# Design review: a nanobody against an Immunity 52 family protein

The starting design was a 124-residue nanobody that had no reliably modelled position on its target, an Immunity 52 family protein from Enterobacterales. All structures and binding effects described here came from computational prediction, not from experiments.

Target sequence: MALFFDCSHISIDSNGYNLFGRNVFPDRLAVGWMLYIPHIVLTELIPEAARVVPVMDGDNQKGTIIVSTEEIFDGNNKEHIGKANDIEIKLLDLGLLPLMTEL

Starting nanobody: DVQLVESGGGLVQPGGSLRLSCAASGRTFGITYMGWFRQAPGKEREFIGAIISRNGKAYYAVSEKGRFTISRDNSKNTLYLQMNSLRPEDTAVYYCAAYKEVEDDGEPHYRRYWGQGTLVTVSS

The predicted pose of the binder on its target:
């Protein structure tokens, strides 16, 4: 079987948030500092995020970047971990947090 | 591509109720969200809430709890907004929006479609 990996989700992490298992759902994608989702995500649906940035191609939206903290994310910082955790819970509720096996 | 037509707006007294409808037609396959916005004179368009097609659940703006209920009739491609306990501050043009996956070469893209709006005036 040939799996064509379209890079559909991209996350940026620091100080081991994902590596040390601090994400809420071990079998799902971790948010960390920033997560690109190849879907439209309305800012108003994720008030927990510091920023929700649409990624545009002309008049069309390709995806959305979700930013957990305005400052540099620290995977050892309890407040930063909490923000990323809250976003992961919200994304799962919205049906937007895939299993790693789905990627 | 997708046409959205709102209806049900009008003049209502404070404390009254109103039910808005939004009929979606055209190429409706691939709609991911349908939702309600409003725009009062001189203000920016304000999100009220949306129904997510993936899970069928309604989600509301933090500021709009308890008085408004969003529902959808999938068999008729119609979105509803039930507004209760209306106040003069609710006077606005109410817009339906649909967010749809659109076909593009090699990658999915998403586009937002708006209706023309329906006016709600809350006044004695």
């Amino acid at each position: 079987m040939a799996l064509f990996f379209d890079c559909s989700h991209i996350s940026i992490d620091s100080n081991g948030y994902n590596l040390f298992g601090r994400n809420v759902f071990p079998d799902r994608l971790a948010v960390g500092w920033m997560l690109y989702i190849p879907h439209i995500v309305l800012t108003e649906l994720i008030p927990e995020a510091a920023r929700v940035v649409p990624v545009m191609d002309g008049d069309n939206q390709k995806g959305t970047i979700i930013v957990s903290t305005e400052e540099i994310f620290d995977g050892n910082n309890k407040e930063h971990i909490g923000k990323a955790n809250d976003i992961e819970i919200k994304l799962l509720d919205l049906g937007l947090l895939p299993l790693m096996t789905e990627l | 591509d997708v046409q959205l037509v709102e209806s049900g707006g009008g003049l209502v007294q404070p404390g009254g109720s109103l039910r808005l409808s939004c009929a979606a037609s055209g190429r409706t396959f691939g709609i991911t969200y349908m939702g309600w916005f409003r725009q009062a004179p001189g203000k920016e368009r304000e999100f009220i809430g949306a129904i997510i097609s993936r899970n069928g659940k309604a989600y509301y703006a933090v500021s709009e709890k308890g008085r408004f209920t969003i529902s959808r009739d999938n068999s008729k491609n119609t979105l509803y907004l039930q507004m209760n306990s209306l106040r003069p501050e609710d006077t606005a043009v109410y817009y339906c929006a649909a967010y749809k996956e659109v076909e593009d070469d090699g990658e999915p893209h998403y586009r937002r479609y708006w209706g023309q709006g329906t006016l709600v005036t809350v006044s004695s």

Residues are numbered sequentially along each chain, without an antibody numbering scheme.

## The tyrosines of CDR1 and CDR3

The first step changed the binder's tyrosine 99 to arginine, in CDR3, and was predicted to diminish binding. Neither version docked convincingly, so contacts could not explain the cost of trading an aromatic ring for a positive charge.

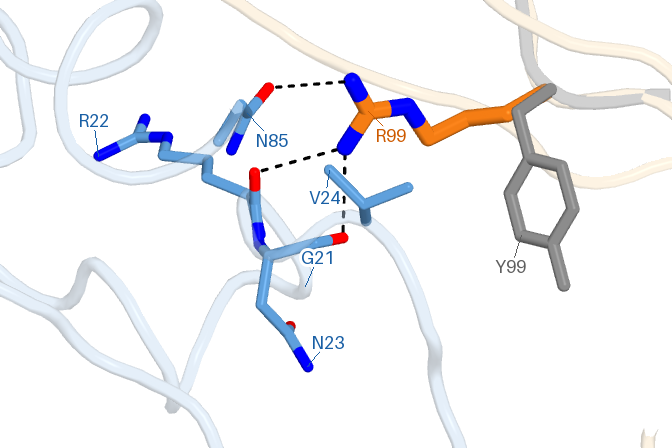
Tyrosine 99 (gray) to arginine (orange) near target Arg22, Asn23 and Val24 (blue), with the old binder laid onto the new pose. Throughout, dashed lines are the polar contacts of just the one model drawn; the discussion ignores those that don't recur across predictions.

In CDR1, changing tyrosine 33 to arginine also scored below the start. The binder's placement remained uncertain, and the tyrosine was kept.

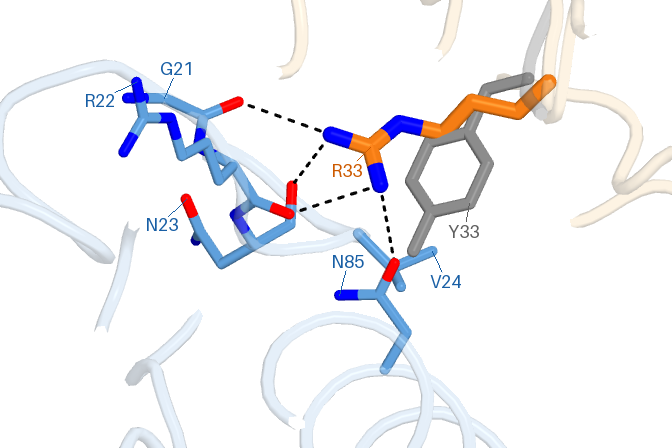
Tyrosine 33 to arginine near target Arg22, Val24 and Asn85, with the old binder laid onto the new pose.

Predicted affinity fell with tyrosine 110 to serine, in CDR3. The small polar side chain left the binder without a defined site.

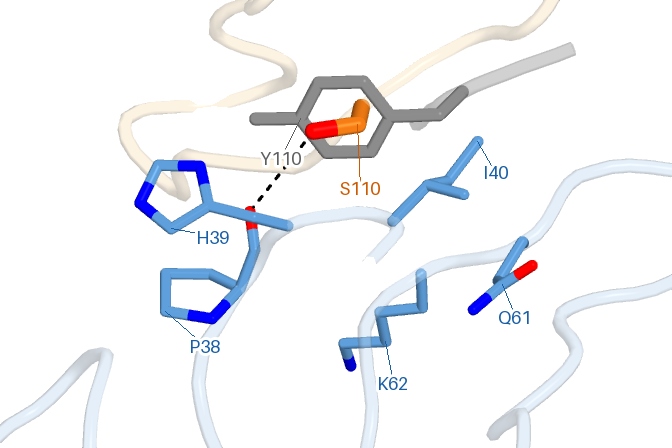
Tyrosine 110 to serine, with target His39, Ile40 and Lys62.

Changing tyrosine 110 to proline was predicted to boost binding greatly. A credible pose emerged, with Pro110 against the target's Pro38, His39 and Ile40 loop and the strand residue Lys62. Since serine had not helped, removing bulk was probably insufficient; proline's rigid ring may have shaped CDR3 while supplying a compact nonpolar surface. This became the best design so far.

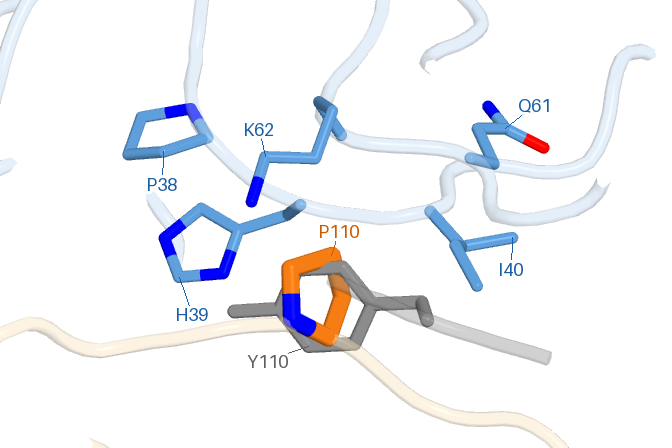
Tyrosine 110 to proline, with target Pro38, His39, Ile40 and Lys62.

On that background, tyrosine 99 to leucine was predicted to be strongly deleterious. Tyr99 had rested against target Ile40 and Leu42, and with leucine the pose became uncertain. Hydrophobic character alone apparently could not replace the ring's reach and flat face.

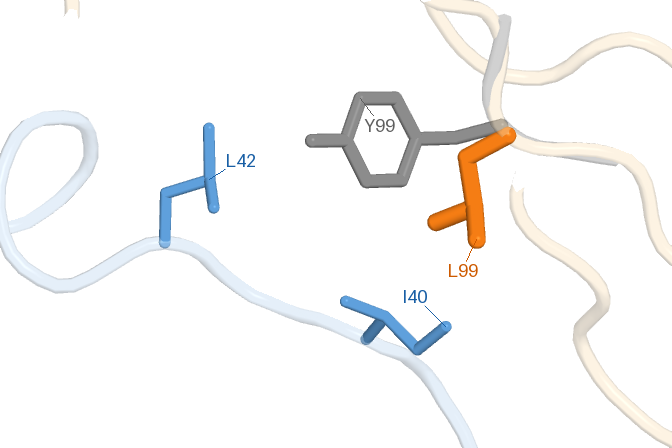
Tyrosine 99 to leucine, overlaid on the earlier pose beside target Ile40 and Leu42.

## Around the target's His39 loop and Leu45 helix

The CDR3 edit of glutamate 101 to serine scored above the best design so far and was carried forward. Glu101 had packed against and hydrogen-bonded to target His39, which serine only grazed. Meanwhile, binder His109 gained a hydrogen bond to target Asp57 and packing against Asp57 and Asn60. The shorter, uncharged residue may have let CDR3 settle more favorably.

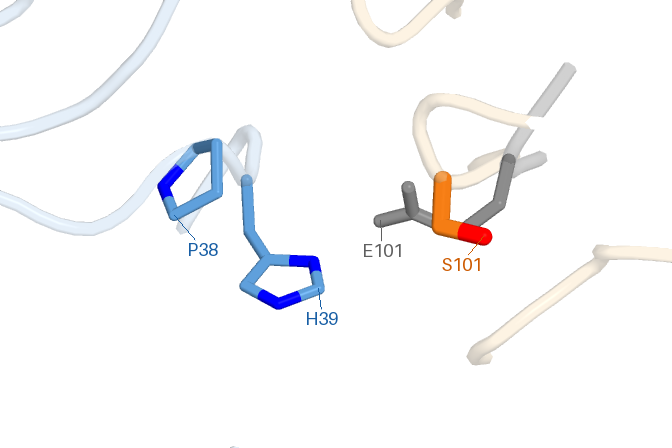
Glutamate 101 to serine, with target Pro38 and His39.

The next step combined tyrosine 33 to valine, alanine 50 to glutamine and proline 110 to isoleucine, and predicted affinity fell sharply. Tyr33 had hydrogen-bonded to the backbone of target Ile40 and Leu42 while lying against Leu42 and Leu45. Ala50, in CDR2, had only brushed target Leu45, and Pro110 had fitted against target His39, Ile40, Gln61 and Lys62. No dependable pose survived, and no single edit could be blamed.

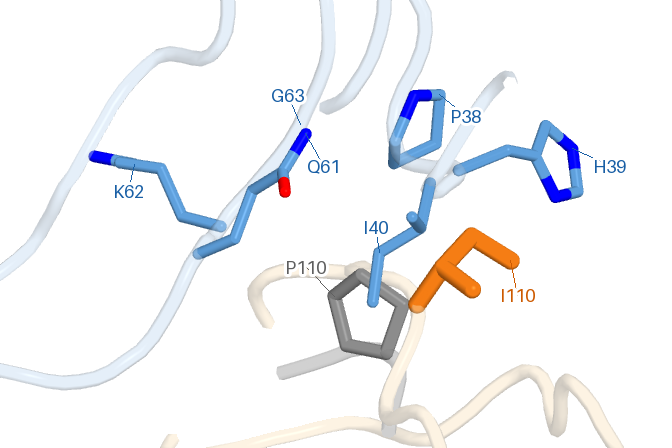
Proline 110 to isoleucine, overlaid on the earlier pose near target His39, Ile40, Gln61 and Lys62.

Made alone, proline 110 to methionine had a negative predicted effect. Methionine kept contact with target His39 and Ile40 but exchanged Gln61 and Lys62 for Leu96. Although binder Pro108 reached target Ser8, the binder's Phe47, Tyr59 and His109 lost interactions with target Leu45, Leu94 and Asp57, respectively. A long, flexible residue here seemed to shift the whole interface.

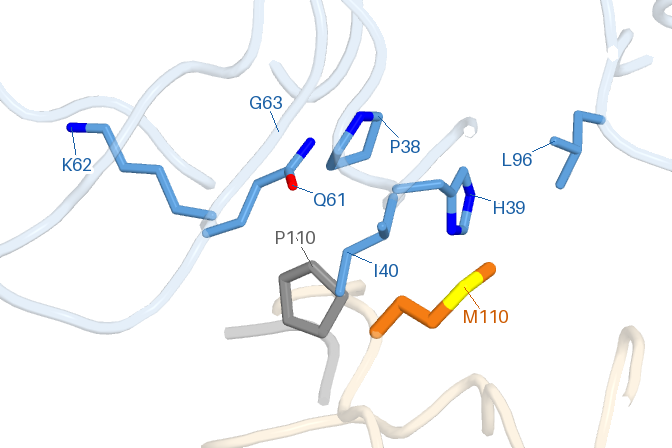
Proline 110 to methionine, with target His39, Ile40, Lys62 and Leu96.

Together, tyrosine 33 to isoleucine, isoleucine 52 to valine and arginine 111 to valine scored far below the best design so far. Ile52, in CDR2, had leaned on target Leu94, while Arg111, in CDR3, had scarcely met target Ile40. The variant had no clear placement, possibly because an isoleucine side chain cannot supply Tyr33's hydrogen bonds.

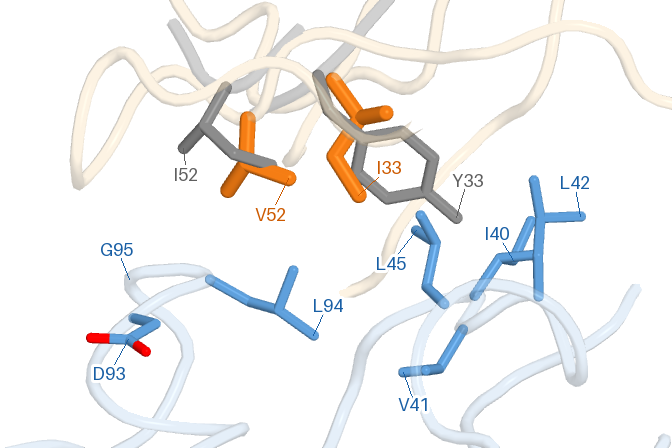
Tyrosine 33 to isoleucine and isoleucine 52 to valine, overlaid on the earlier pose near target Leu42, Leu45 and Leu94.

A step joining tyrosine 33 to tryptophan, tyrosine 59 to glutamate and valine 102 to leucine was predicted to diminish binding severely. Tyr59, in CDR2, had covered target Leu45, Lys90, Asp93 and Leu94 and bonded to the Asp93 backbone; Val102, in CDR3, had lightly touched target Pro38. Docking became unreliable. Glutamate may have suited the leucines and aspartate poorly, or tryptophan may have crowded Tyr33's site, but the effects were not separated.

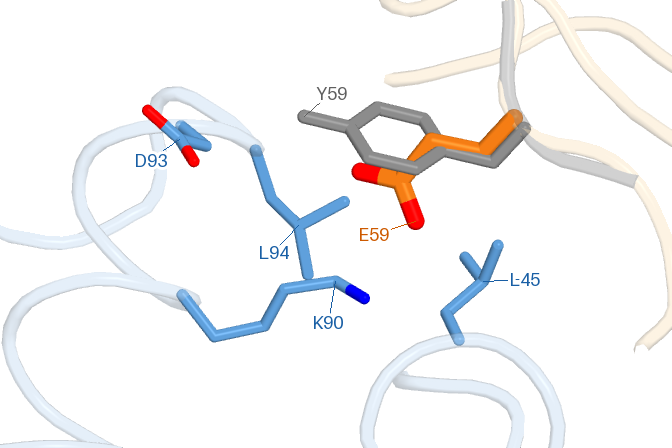
Tyrosine 59 to glutamate, overlaid on the earlier pose near target Leu45, Lys90, Asp93 and Leu94.

The predicted effect of threonine 32 to lysine, histidine 109 to tyrosine and proline 110 to histidine was strongly negative. Thr32, in CDR1, had skimmed target His39, and His109 had engaged target Asp57, Asn60 and Lys62. With three larger residues the pose was unresolved; losing the proline was a plausible but unproven cause.

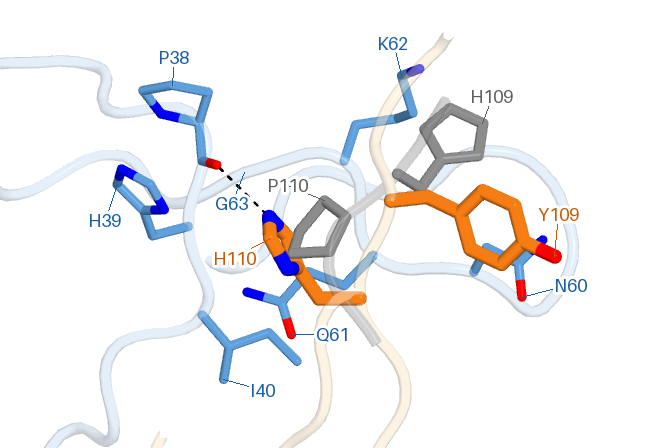
Proline 110 to histidine and histidine 109 to tyrosine, with target His39, Ile40, Asn60 and Lys62.

Tyrosine 33 to isoleucine, now by itself, made predicted affinity fall steeply. This one edit was enough to unsettle the pose. Tyrosine probably suited the site by offering both a ring for target Leu42 and Leu45 and a hydroxyl for the adjacent backbone.

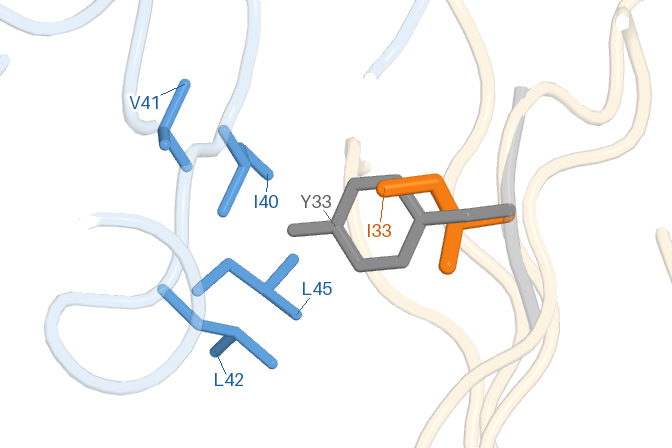
Tyrosine 33 to isoleucine, overlaid on the earlier pose near target Ile40, Leu42 and Leu45.

Combining tyrosine 33 to asparagine, tyrosine 99 to histidine and proline 110 to leucine was predicted to be highly deleterious. All three original residues had contacted target Ile40, and the variant found no trustworthy position. Smaller, more polar replacements for the tyrosines may have covered the hydrophobic patch poorly, though the proline was lost as well.

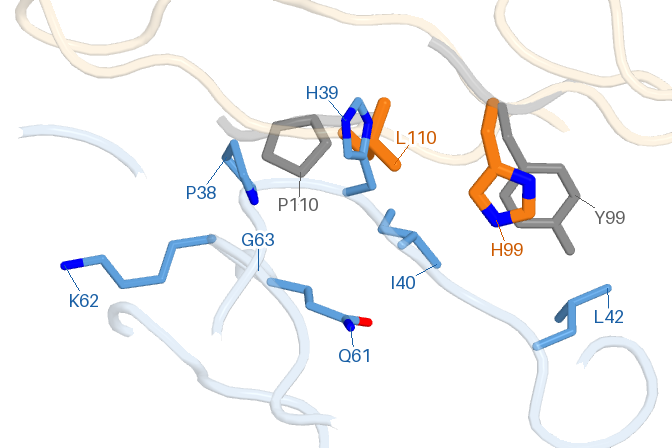
Proline 110 to leucine and tyrosine 99 to histidine, overlaid on the earlier pose near target Ile40, Leu42 and Lys62.

## The flanks near target Pro38, Asp57 and Leu94

Changing threonine 32 to asparagine was predicted to be neutral and was not adopted. Both small polar residues made only glancing contact with target His39, and asparagine added an equally faint touch on Leu96.

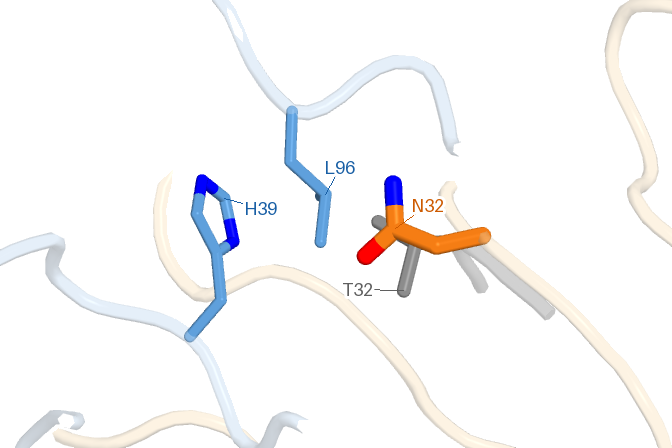
Threonine 32 to asparagine, with target His39 and Leu96.

Histidine 109 to tryptophan scored about level with the best design so far, so histidine stayed. The larger ring still lay against target Asp57, Asn60 and Lys62 but lacked the hydrogen bond to Asp57, suggesting that this bond was dispensable.

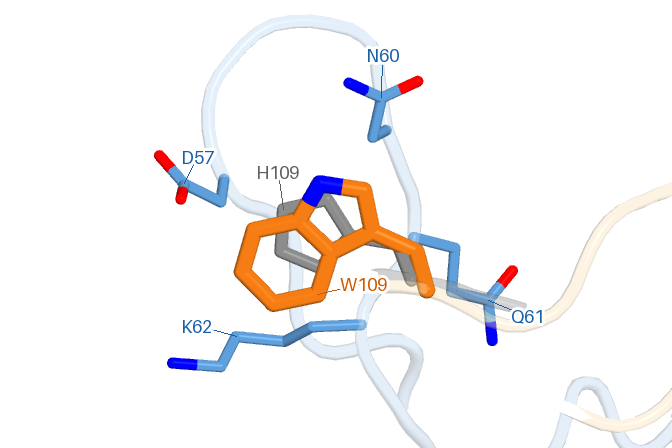
Histidine 109 to tryptophan, with target Asp57, Asn60 and Lys62.

With threonine 32 to asparagine, aspartate 104 to tyrosine and proline 108 to isoleucine, predicted affinity rose, and all three edits were kept. Asn32 now hydrogen-bonded to the backbone of target Leu94. In CDR3, Ile108 packed against target Pro38 and His39, where proline had made no lasting contact, while neither residue at 104 engaged the target steadily. Binder Ser101 gained a hydrogen bond to target His39.

In exchange, the binder's Phe37 and Phe47 lost packing against target Leu42 and Leu45, respectively, and binder Lys57 lost a salt bridge to target Asp93. Ile108's nonpolar contact was a plausible contributor, but only the asparagine had been tested alone, so the gain belonged to the combination.

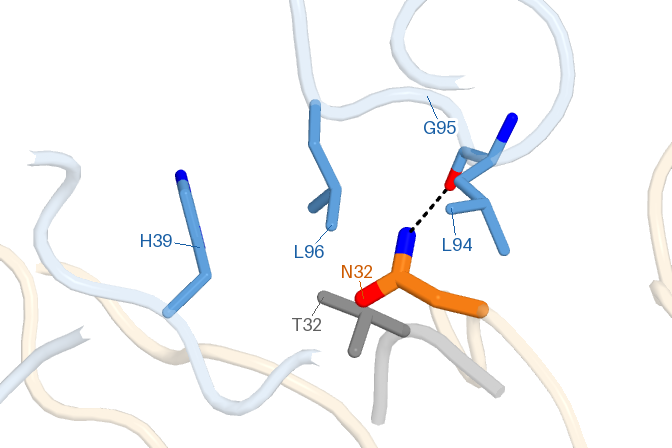
Threonine 32 to asparagine, with target His39, Leu94, Gly95 and Leu96.

The CDR3 edit of arginine 112 to alanine left predicted affinity essentially unchanged and was set aside. Either residue hardly reached target Ile40, so the long charged side chain seemed to add little. Binder Asn32 lost its bond to target Leu94 without evident cost.

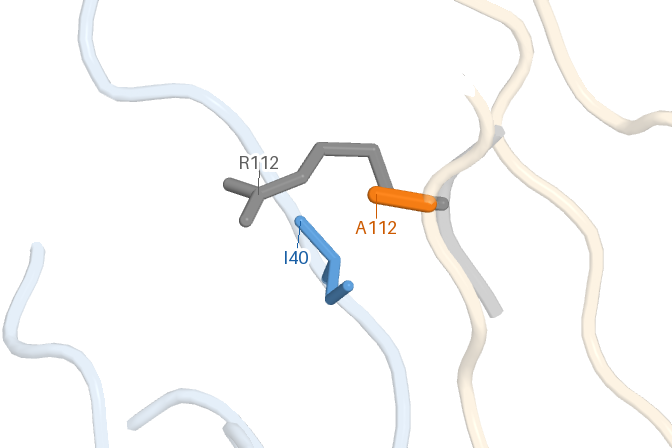
Arginine 112 to alanine, with target Ile40.

Changing isoleucine 108 to lysine was predicted to diminish binding. Lysine retained target Pro38 but not His39, and the binder's Asn32 bond disappeared. New hydrogen bonds from binder Asn55 and Ser101 to the target backbone at Asp93 and Pro38 did not compensate, nor did binder Phe37 returning to target Leu42. A branched nonpolar side chain apparently fitted this spot better than a flexible charged one.

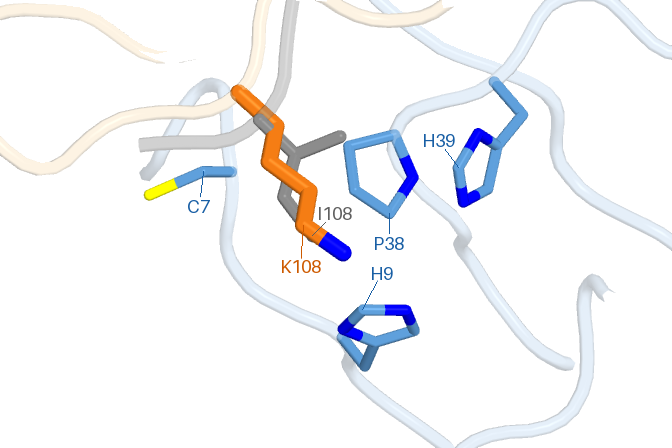
Isoleucine 108 to lysine, with target His9, Pro38 and His39.

For isoleucine 52 to valine alone, the predicted effect was neutral, and isoleucine was retained. Valine, one carbon smaller, still rested on target Leu94. The binder's Asn32 bond was again lost with no apparent penalty.

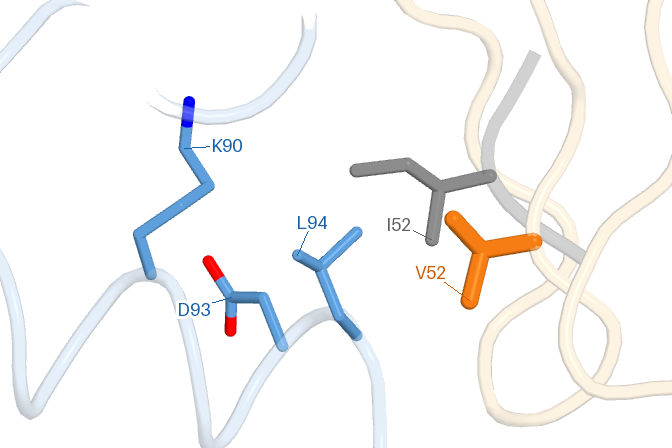
Isoleucine 52 to valine, with target Lys90, Asp93 and Leu94.

## The whole interface

The best design overall carried five edits: threonine 32 to asparagine, glutamate 101 to serine, aspartate 104 to tyrosine, proline 108 to isoleucine and tyrosine 110 to proline. It scored far above the start, with a confidently predicted interface.

Final nanobody: DVQLVESGGGLVQPGGSLRLSCAASGRTFGINYMGWFRQAPGKEREFIGAIISRNGKAYYAVSEKGRFTISRDNSKNTLYLQMNSLRPEDTAVYYCAAYKSVEYDGEIHPRRYWGQGTLVTVSS

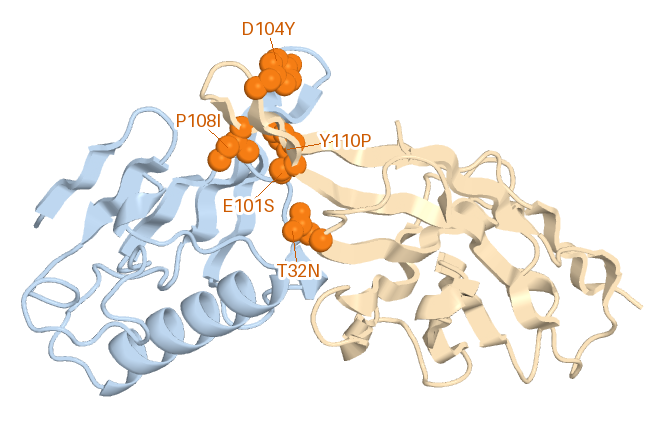
The final complex, with the target pale blue, the binder pale orange and side chains that differ from the start as orange spheres.

The predictions favored a binder that covered the target's hydrophobic Ile40, Leu42, Leu45 and Leu94 while hydrogen-bonding to nearby backbone. On the binder, that meant tyrosines at 33 and 99, a rigid proline at 110 against the target's His39 loop and Lys62, a small serine rather than glutamate at 101, and nonpolar isoleucine rather than lysine at 108.

CDR2 met the target helix running from Lys90 to Leu94. Isoleucine or valine served at binder position 52, while Tyr59 packed and hydrogen-bonded there and Arg54 bonded to the backbone, though neither of those two was tested alone. Framework Phe47, never edited, lay against target Leu42 and Glu44. Binder positions 32, 109 and 112 each tolerated the single substitution tried.

The predictions argued against aliphatic or positively charged replacements for Tyr33 and Tyr99, and against giving up Pro110, since every variant that altered one of these residues scored below the design it came from.